# Refining a minibinder against a bacterial DUF4065 protein

The target, a bacterial DUF4065 domain-containing protein, presents helices and loops where acidic and basic side chains mingle with nonpolar patches and exposed backbone. A binder must cover those patches while replacing the water around any polar groups it buries. Here a 63-residue minibinder is mutated, and each variant is compared with the baseline, the best design so far. All structures and binding effects are computed, so however plausible, they remain unmeasured predictions.

Target sequence: MIISTTITQSLFYILKNTGTCDKLKLIKLLYLADKYHLIRYGRTILNDDYYAMEYGPVGTTVKDILSFDYPTNISKNEFEYLNKLIEKTGTYDYRAKNVDISLDMLSETDIEALDFIIKTFGDKESFELSEYTHKYPEWAQYEDLLKNGVTKRIHLRTEEFLSVLGDDDPIKMPDEHIDESRKILKSNTSYA

Starting binder: MDKEKVREFVRILKGRFNPGNKSIYDIAVEAYKEFSPEEREYLRRLMAPKNFKELEKAAEEEE

In silico complex, binder last:
Amino acid sequence: MIISTTITQSLFYILKNTGTCDKLKLIKLLYLADKYHLIRYGRTILNDDYYAMEYGPVGTTVKDILSFDYPTNISKNEFEYLNKLIEKTGTYDYRAKNVDISLDMLSETDIEALDFIIKTFGDKESFELSEYTHKYPEWAQYEDLLKNGVTKRIHLRTEEFLSVLGDDDPIKMPDEHIDESRKILKSNTSYA
Amino acid sequence: MDKEKVREFVRILKGRFNPGNKSIYDIAVEAYKEFSPEEREYLRRLMAPKNFKELEKAAEEEE
Repeated sequence: MIISTTITQSLFYILKNTGTCDKLKLIKLLYLADKYHLIRYGRTILNDDYYAMEYGPVGTTVKDILSFDYPTNISKNEFEYLNKLIEKTGTYDYRAKNVDISLDMLSETDIEALDFIIKTFGDKESFELSEYTHKYPEWAQYEDLLKNGVTKRIHLRTEEFLSVLGDDDPIKMPDEHIDESRKILKSNTSYA
Repeated sequence: MDKEKVREFVRILKGRFNPGNKSIYDIAVEAYKEFSPEEREYLRRLMAPKNFKELEKAAEEEE
């Protein structure tokens, strides 16, 4: 339930700022936002479960929410909140409803990541985004298996998102900072 | 200020901070009390506002 609220608020925020989006575009924008936030802050926004699929990485909880398929894929409470904020305008199209809501599940750094991704990628078409996400090593390492039909999906570990394309990658951080984020992901530190 | 410590704290708490998870909840409150004002402000930026308000309230009530 908590992750579903965060996902719905994140989708709402994207749709308010970009207008109508299709399903593939929303999935890619949220993946990129999670990658951005992980690299910079050592955690994802959504805490979703990710798979590499034919058109790039897919957060499976995001995919389930965008189905609007109550009760098969989402609970009654999840559907009611989702339907309050977001309108499904076609099989694969969505827009934000004109409602005032508190984004109380999105931190300032979550909003920073979403703003950056909207500014950087928000004007791109869904298949253009899919092609872009294919360039990251976390997906590219599995390209042959996915395109040859050996499997339709492969689980992605969160630490795999710490890869970048190089110096011109817009979400790049210095290697030292990325190493800090990697350390945070592996930590099981008790608080004293 | 130790930003890495604060980021690590938030990562460990993500999806676990609620009254129903008593041990994590109590550990989080005690750790929060040990953060500097600067670290608490950084934490505020990293946490969902709903969760930060709950943590702040819990720490005040246990003092």

Initially, the binder's first helix lies against target Y41, R43 and the stretch from E180 to Y191. The end of its third helix and the start of its fourth meet target D104 to T109.

## Trial 1: I27M

With I27M, predicted binding is stronger. In the binder's second helix, both isoleucine and methionine rest against target Y191. The flexible, unbranched methionine may fit the aromatic ring more comfortably, although the contact partner is unchanged. M27 joins the baseline.

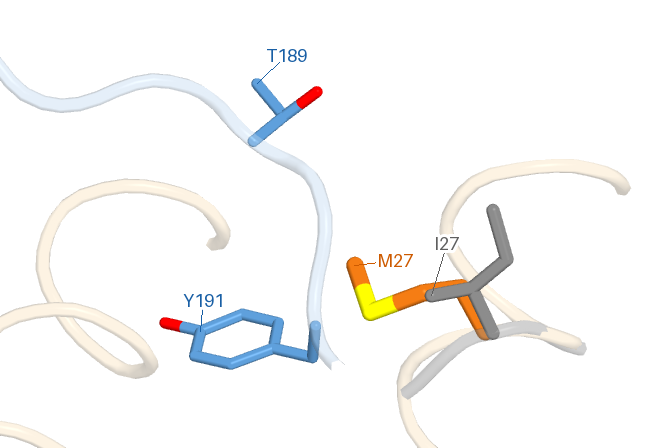
I27M near target T189 and Y191, with the old side chain in gray, the new one in orange and target residues in blue. In every panel, a dashed line is a polar contact in that particular model; some don't hold up in repeat predictions, and the text doesn't count them.

## Trial 2: A48E

A48E makes predicted binding far weaker. Alanine, in the loop before the binder's fourth helix, nestles against target M105, whereas the variant cannot be placed reliably. A larger, charged side chain probably suits this nonpolar contact poorly, especially with target D104 nearby. A48 stays.

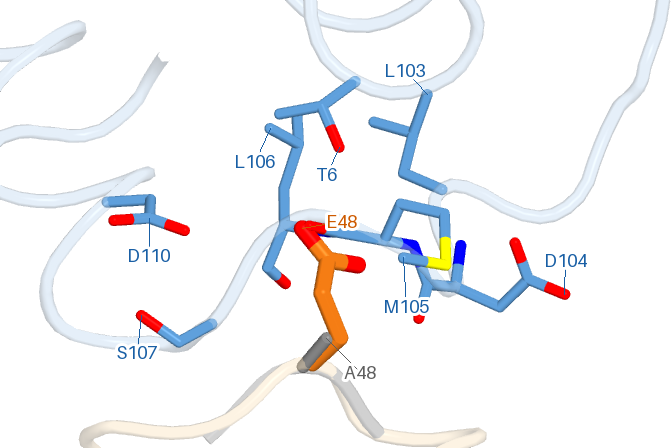
A48E laid onto the earlier design's pose, near target D104, M105 and L106.

## Trial 3: P49A

Predicted binding is much weaker after P49A. Proline opens the binder's fourth helix and leans on target D104; with alanine, no dependable binding arrangement emerges. Proline's ring restricts the backbone, so it may hold the neighboring residues in position as well as making its own contact. The baseline keeps it.

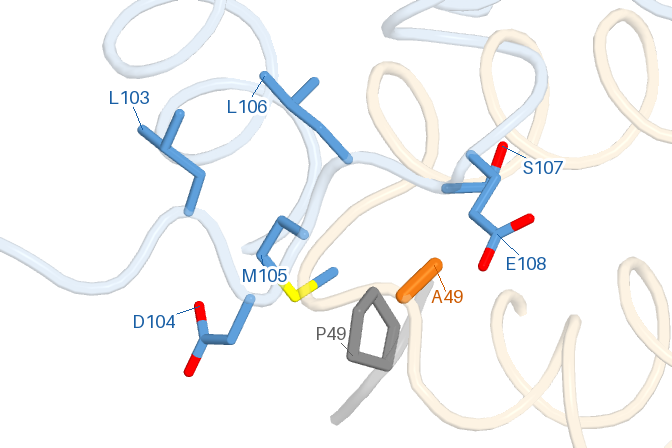
P49A overlaid on the earlier pose, beside target L103, D104 and M105.

## Trial 4: M47F

M47F weakens predicted binding. Both side chains only graze target S107 from the loop after the binder's third helix, but the binder shifts. Its R11 and R45 gain contacts with target S187 and T109, while its R7 leaves target Y41 and its K14 loses a hydrogen bond to the target I45 backbone. The rigid ring may disturb how the binder sits, and it is not kept.

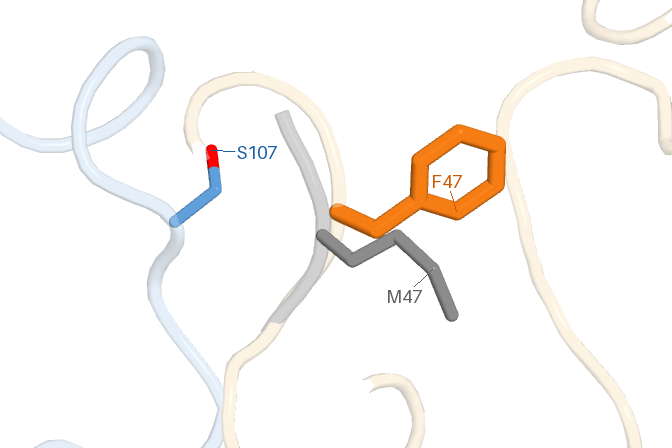
M47F next to target S107.

## Trial 5: P49W

For P49W, predicted binding is far weaker. The binder's proline touches target D104, but the tryptophan variant has no trustworthy placement. Since small and large replacements fare alike, proline's shape and backbone constraint probably matter more than side-chain size. P49 remains.

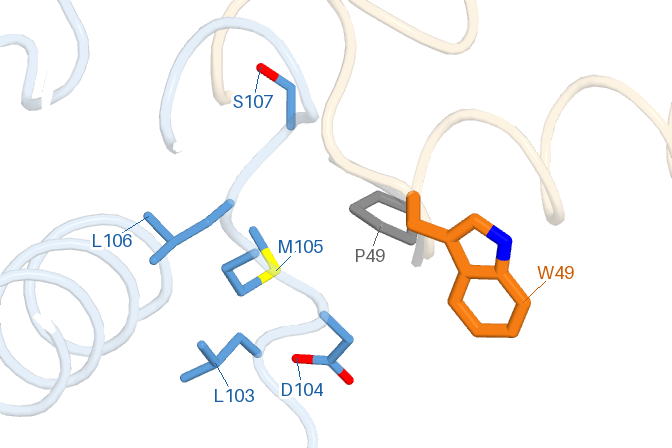
P49W superimposed on the earlier pose, near target D104, M105 and S107.

## Trial 6: R44Y

R44Y gives weaker predicted binding. Arginine in the binder's third helix forms a salt bridge with target E108, which neutral tyrosine only brushes. Binder R45 gains a contact with target T109, but this apparently cannot make up for the lost charge pair. The baseline is unchanged.

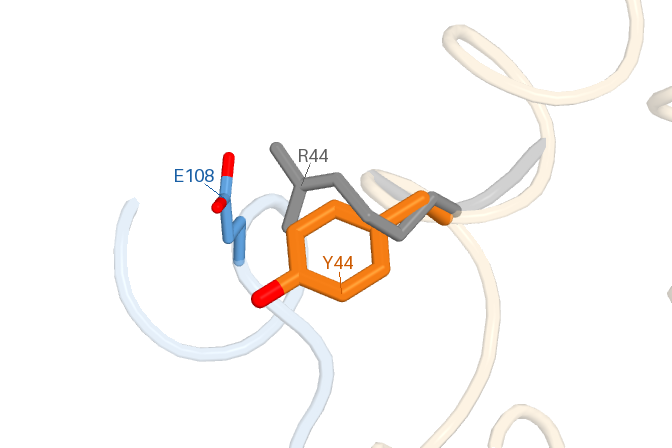
R44Y beside target E108.

## Trial 7: L43V

Predicted binding grows stronger with L43V. Neither residue at this position in the binder's third helix makes lasting contact with the target, so the contacts offer no explanation. An effect on the binder's internal packing is possible. V43 is carried forward.

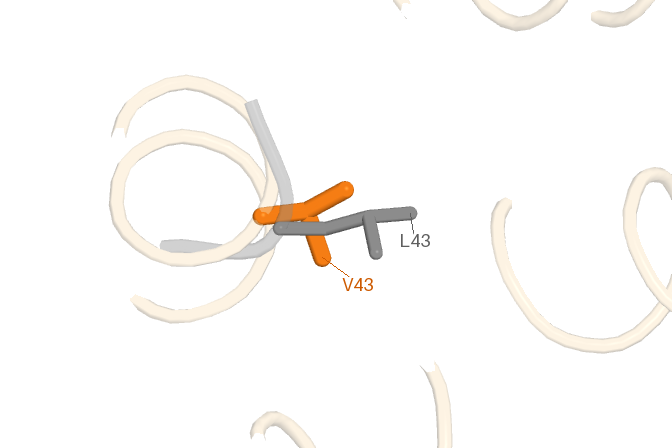
L43V, with no target residue close enough to be drawn.

## Trial 8: R11S, I12Y and A31V

Together, R11S, I12Y and A31V strengthen predicted binding. In the binder's first helix, R11 lies against target R43, I184 and L185 and hydrogen-bonds to the I184 backbone. Serine instead hydrogen-bonds to the target G42 backbone and to N188. Binder I12 only skims target Y191, whereas tyrosine settles against both N188 and Y191. Position 31, in the binder's second helix, stays clear of the target.

Serine may relieve the repulsion between neighboring arginines, and tyrosine offers a broad face for packing, but no single mutation can be credited. All three enter the baseline.

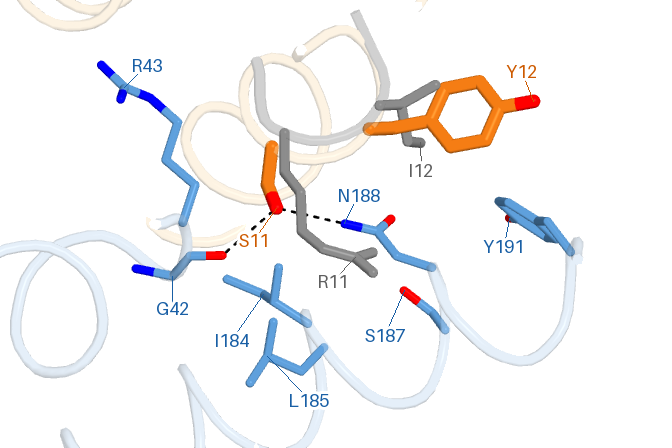
R11S and I12Y among target G42, R43, I184, N188 and Y191.

## Trial 9: G15A

G15A leaves predicted binding weaker. Glycine, in the loop after the binder's first helix, has no persistent target contact, while alanine lightly touches target M1, N47 and N188. Binder R16 gains contacts with target N188, but binder E8 loses target I184. The loop may need glycine's backbone freedom or its lack of bulk, and G15 is retained.

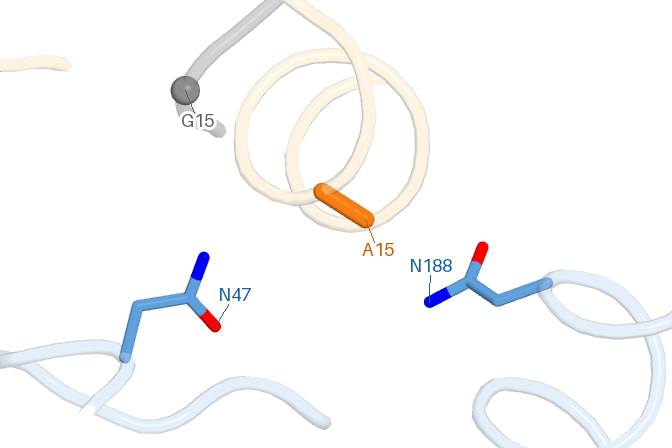
G15A near target N47 and N188, with the old binder laid onto the new pose.

## Trial 10: E4W, S11H and Y12T

Combining E4W, S11H and Y12T in the binder's first helix yields weaker predicted binding. W4 keeps the contact with target E180 without glutamate's like charge. H11 preserves the hydrogen bonds to target G42 and N188 and adds packing against R43, I184 and N188. T12, however, gives up tyrosine's contacts with target N188 and Y191. That loss is a plausible cause, though this trial cannot isolate it. None of the three is adopted.

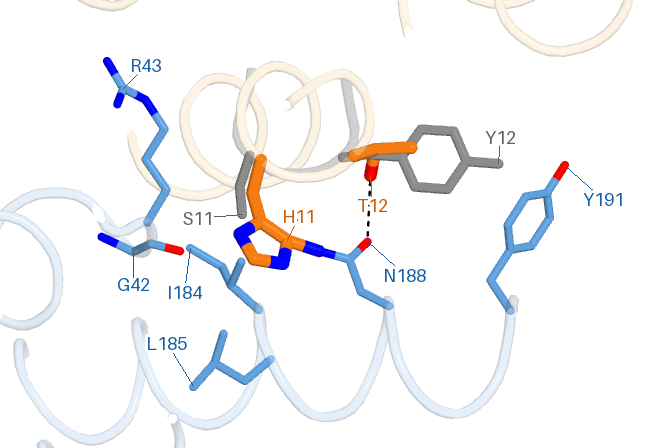
S11H and Y12T near target G42, R43, I184, N188 and Y191.

## Trial 11: R7W

With R7W, predicted binding becomes far weaker. Arginine in the binder's first helix rests on target Y41 and forms a salt bridge with E180. Tryptophan spreads across target R40, Y41, G42, H177, E180 and I184, but cannot form that bridge. Binder E4 also loses its contact with target E180, and binder S11 its hydrogen bond to target G42. Broader contact seems a poor exchange for these specific interactions, so R7 stays.

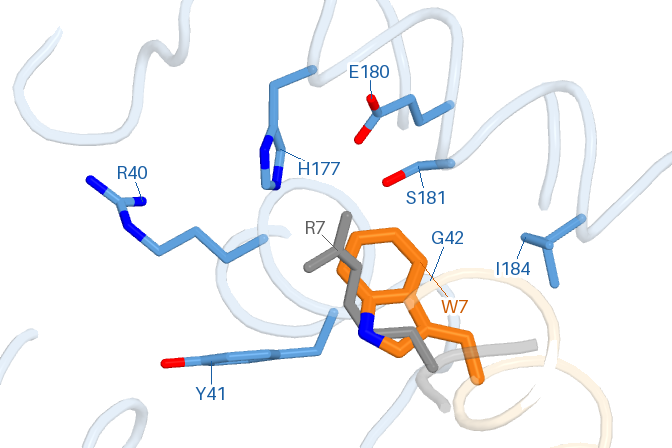
R7W amid target R40, Y41, G42, H177, E180 and I184.

## Trial 12: R7T

R7T results in much weaker predicted binding. Short, neutral threonine touches target I184 but reaches neither Y41 nor E180. The hydrogen bond from binder S11 to target G42 disappears again, suggesting that arginine also helps seat the first helix. The mutation is dropped.

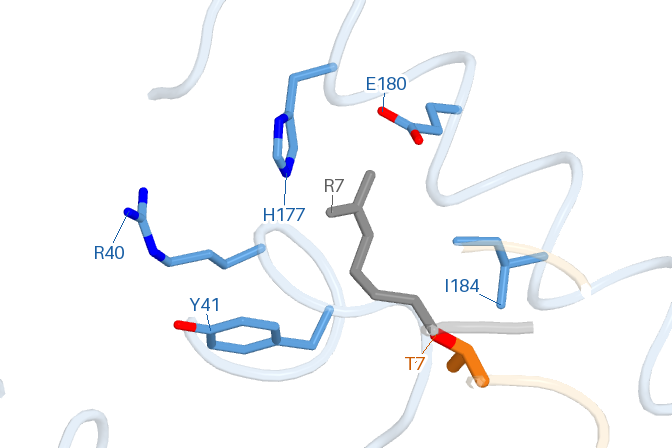
R7T near target Y41, E180 and I184.

## Trial 13: Y12E

Predicted binding is weaker for Y12E. The binder's tyrosine lies against target N188 and Y191, while glutamate merely brushes S187 and N188. This single mutation supports the idea that the aromatic ring contributes useful packing, although the added charge may also cost something. Y12 remains in the baseline.

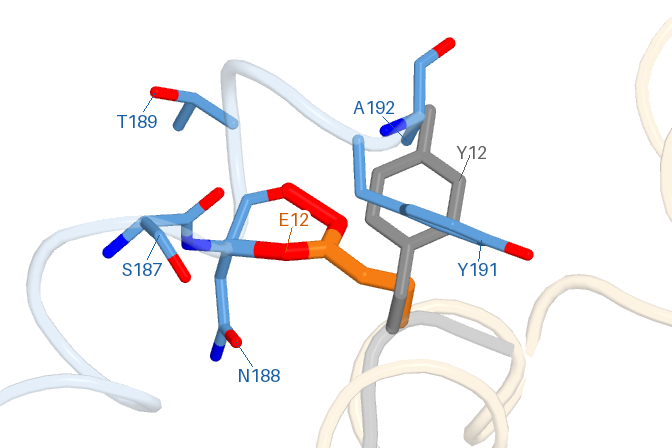
Y12E alongside target S187, N188 and Y191.

## Trial 14: R7E

R7E produces weaker predicted binding. Glutamate touches target I184 in place of Y41 and E180, and binder S11 again loses its hydrogen bond to target G42. All three replacements sacrifice this bond and the salt bridge, which may explain their shared direction. Yet reversing the charge costs less than tryptophan or threonine does, so charge alone cannot explain the sizes. R7 is kept.

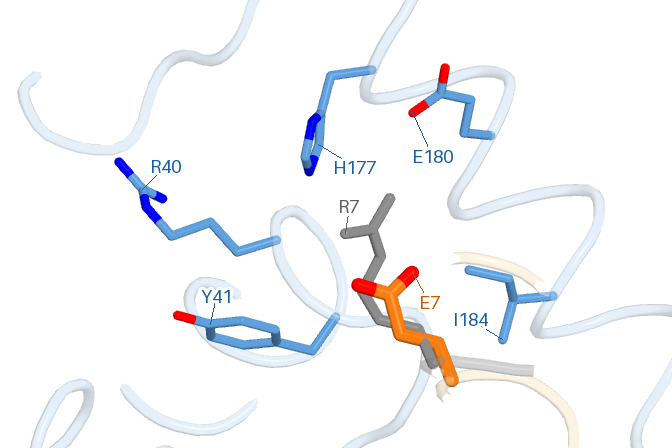
R7E near target Y41, E180 and I184.

## Trial 15: M47N

After M47N, predicted binding is far weaker. The binder loop loses only a glancing contact with target S107, though binder E4 and E8 also lose their packing against target E180 and I184. These changes do not readily explain so large an effect. Given the phenylalanine result, a flexible, nonpolar side chain may be needed to support the binder's shape. M47 stays.

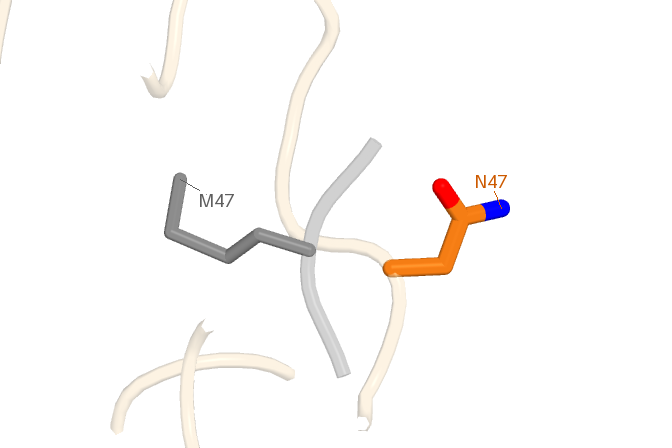
M47N with the old binder laid onto the new pose and no target residue near enough to be drawn.

## Trial 16: E4M, R45H and L46I

E4M, R45H and L46I leave predicted binding about the same. M4 removes a like charge beside target E180 and extends its contacts to K183 and I184. In the binder's third helix, H45 trades the salt bridge with target E108 for a hydrogen bond, while keeping the backbone pairing with E108 and T109. I46 reproduces leucine's packing against target Y41 and T109 and its backbone hydrogen bonds to R43 and S107. The mutations may each be tolerated, or their effects may cancel. The baseline stands.

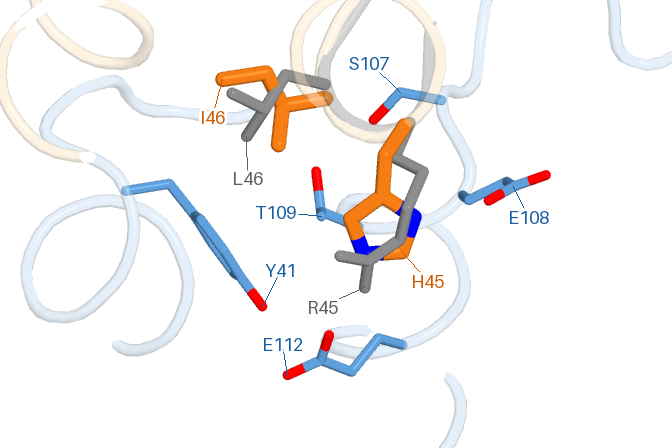
R45H and L46I near target Y41, S107, E108 and T109.

## Trial 17: K50F

K50F makes predicted binding much weaker. Lysine in the binder's fourth helix lies along target D104 and M105, and its backbone hydrogen-bonds to that of D104. The variant's position on the target is uncertain. A flexible, positive side chain plausibly suits this acidic edge better than a rigid ring does. K50 is retained.

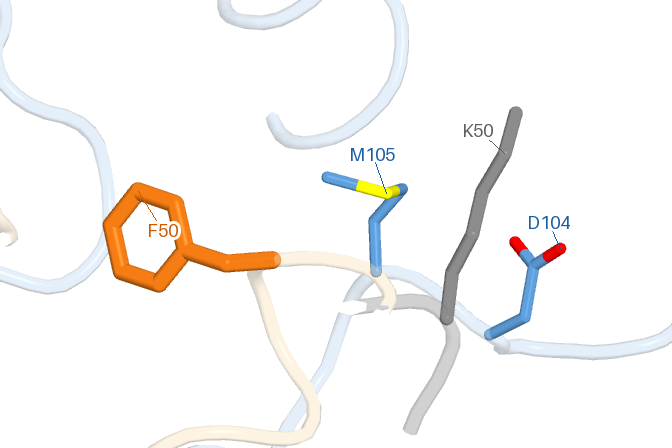
K50F laid onto the earlier pose, beside target D104 and M105.

## Trial 18: E4R, K14S and P49V

With E4R, K14S and P49V, predicted binding is far weaker. Binder R4 loses contact with target E180 despite its complementary charge. S14, in the loop after the first helix, exchanges lysine's contacts with target R43 and I45 for packing and a hydrogen bond at N188. V49 loses target D104. The binder shifts, and its E8 and S11 lose hydrogen bonds to target S187 and N188. Earlier trials make the proline replacement a likely contributor, but the effects cannot be separated. None is carried forward.

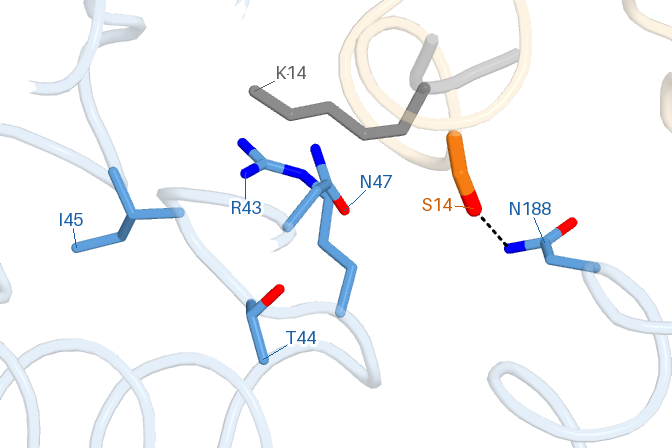
K14S near target R43, I45, N47 and N188.

## The resulting design

The best design is the variant from trial 8, carrying R11S, I12Y, I27M, A31V and L43V. Its interface is modelled with confidence, and its predicted binding is far stronger than the starting binder's.

Final binder: MDKEKVREFVSYLKGRFNPGNKSIYDMAVEVYKEFSPEEREYVRRLMAPKNFKELEKAAEEEE

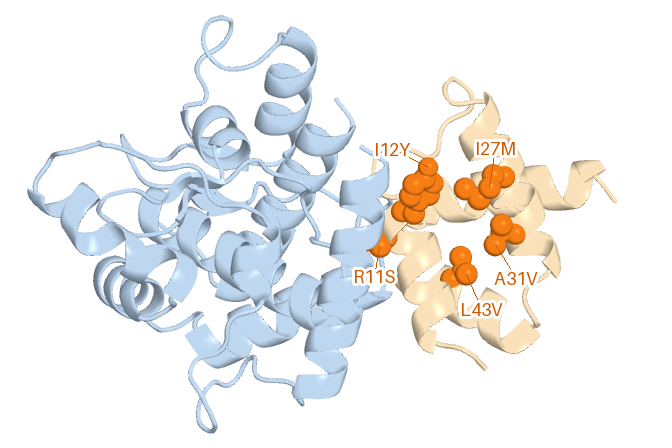
The final complex, with the target in pale blue, the binder in pale orange and side chains that differ from the start as orange spheres.

## What this target wants from a binder

Along the binder's first helix, the predictions favor arginine at position 7, long enough to lie on target Y41 and pair with E180, and tyrosine at 12 against target N188 and Y191. Serine at 11 supplies hydrogen bonds to target G42 and N188, although it was introduced only alongside other mutations.

On the other side of the interface, they favor arginine at binder position 44, paired with target E108. Binder positions 45 and 46 provide backbone hydrogen bonds, with an aliphatic side chain at 46 against target Y41 and T109. Around target D104 and M105, the preferred pattern is a small, nonpolar A48, a rigid P49 and a flexible, positive K50.

Residues with little direct contact also matter: the predictions prefer G15, M27, V43 and M47 in the binder to the alternatives tried. They argue against replacing P49, placing an acid at 12 or 48, or trading the long basic side chains at 7, 44 and 50 for aromatic rings, even when a ring touches more of the target.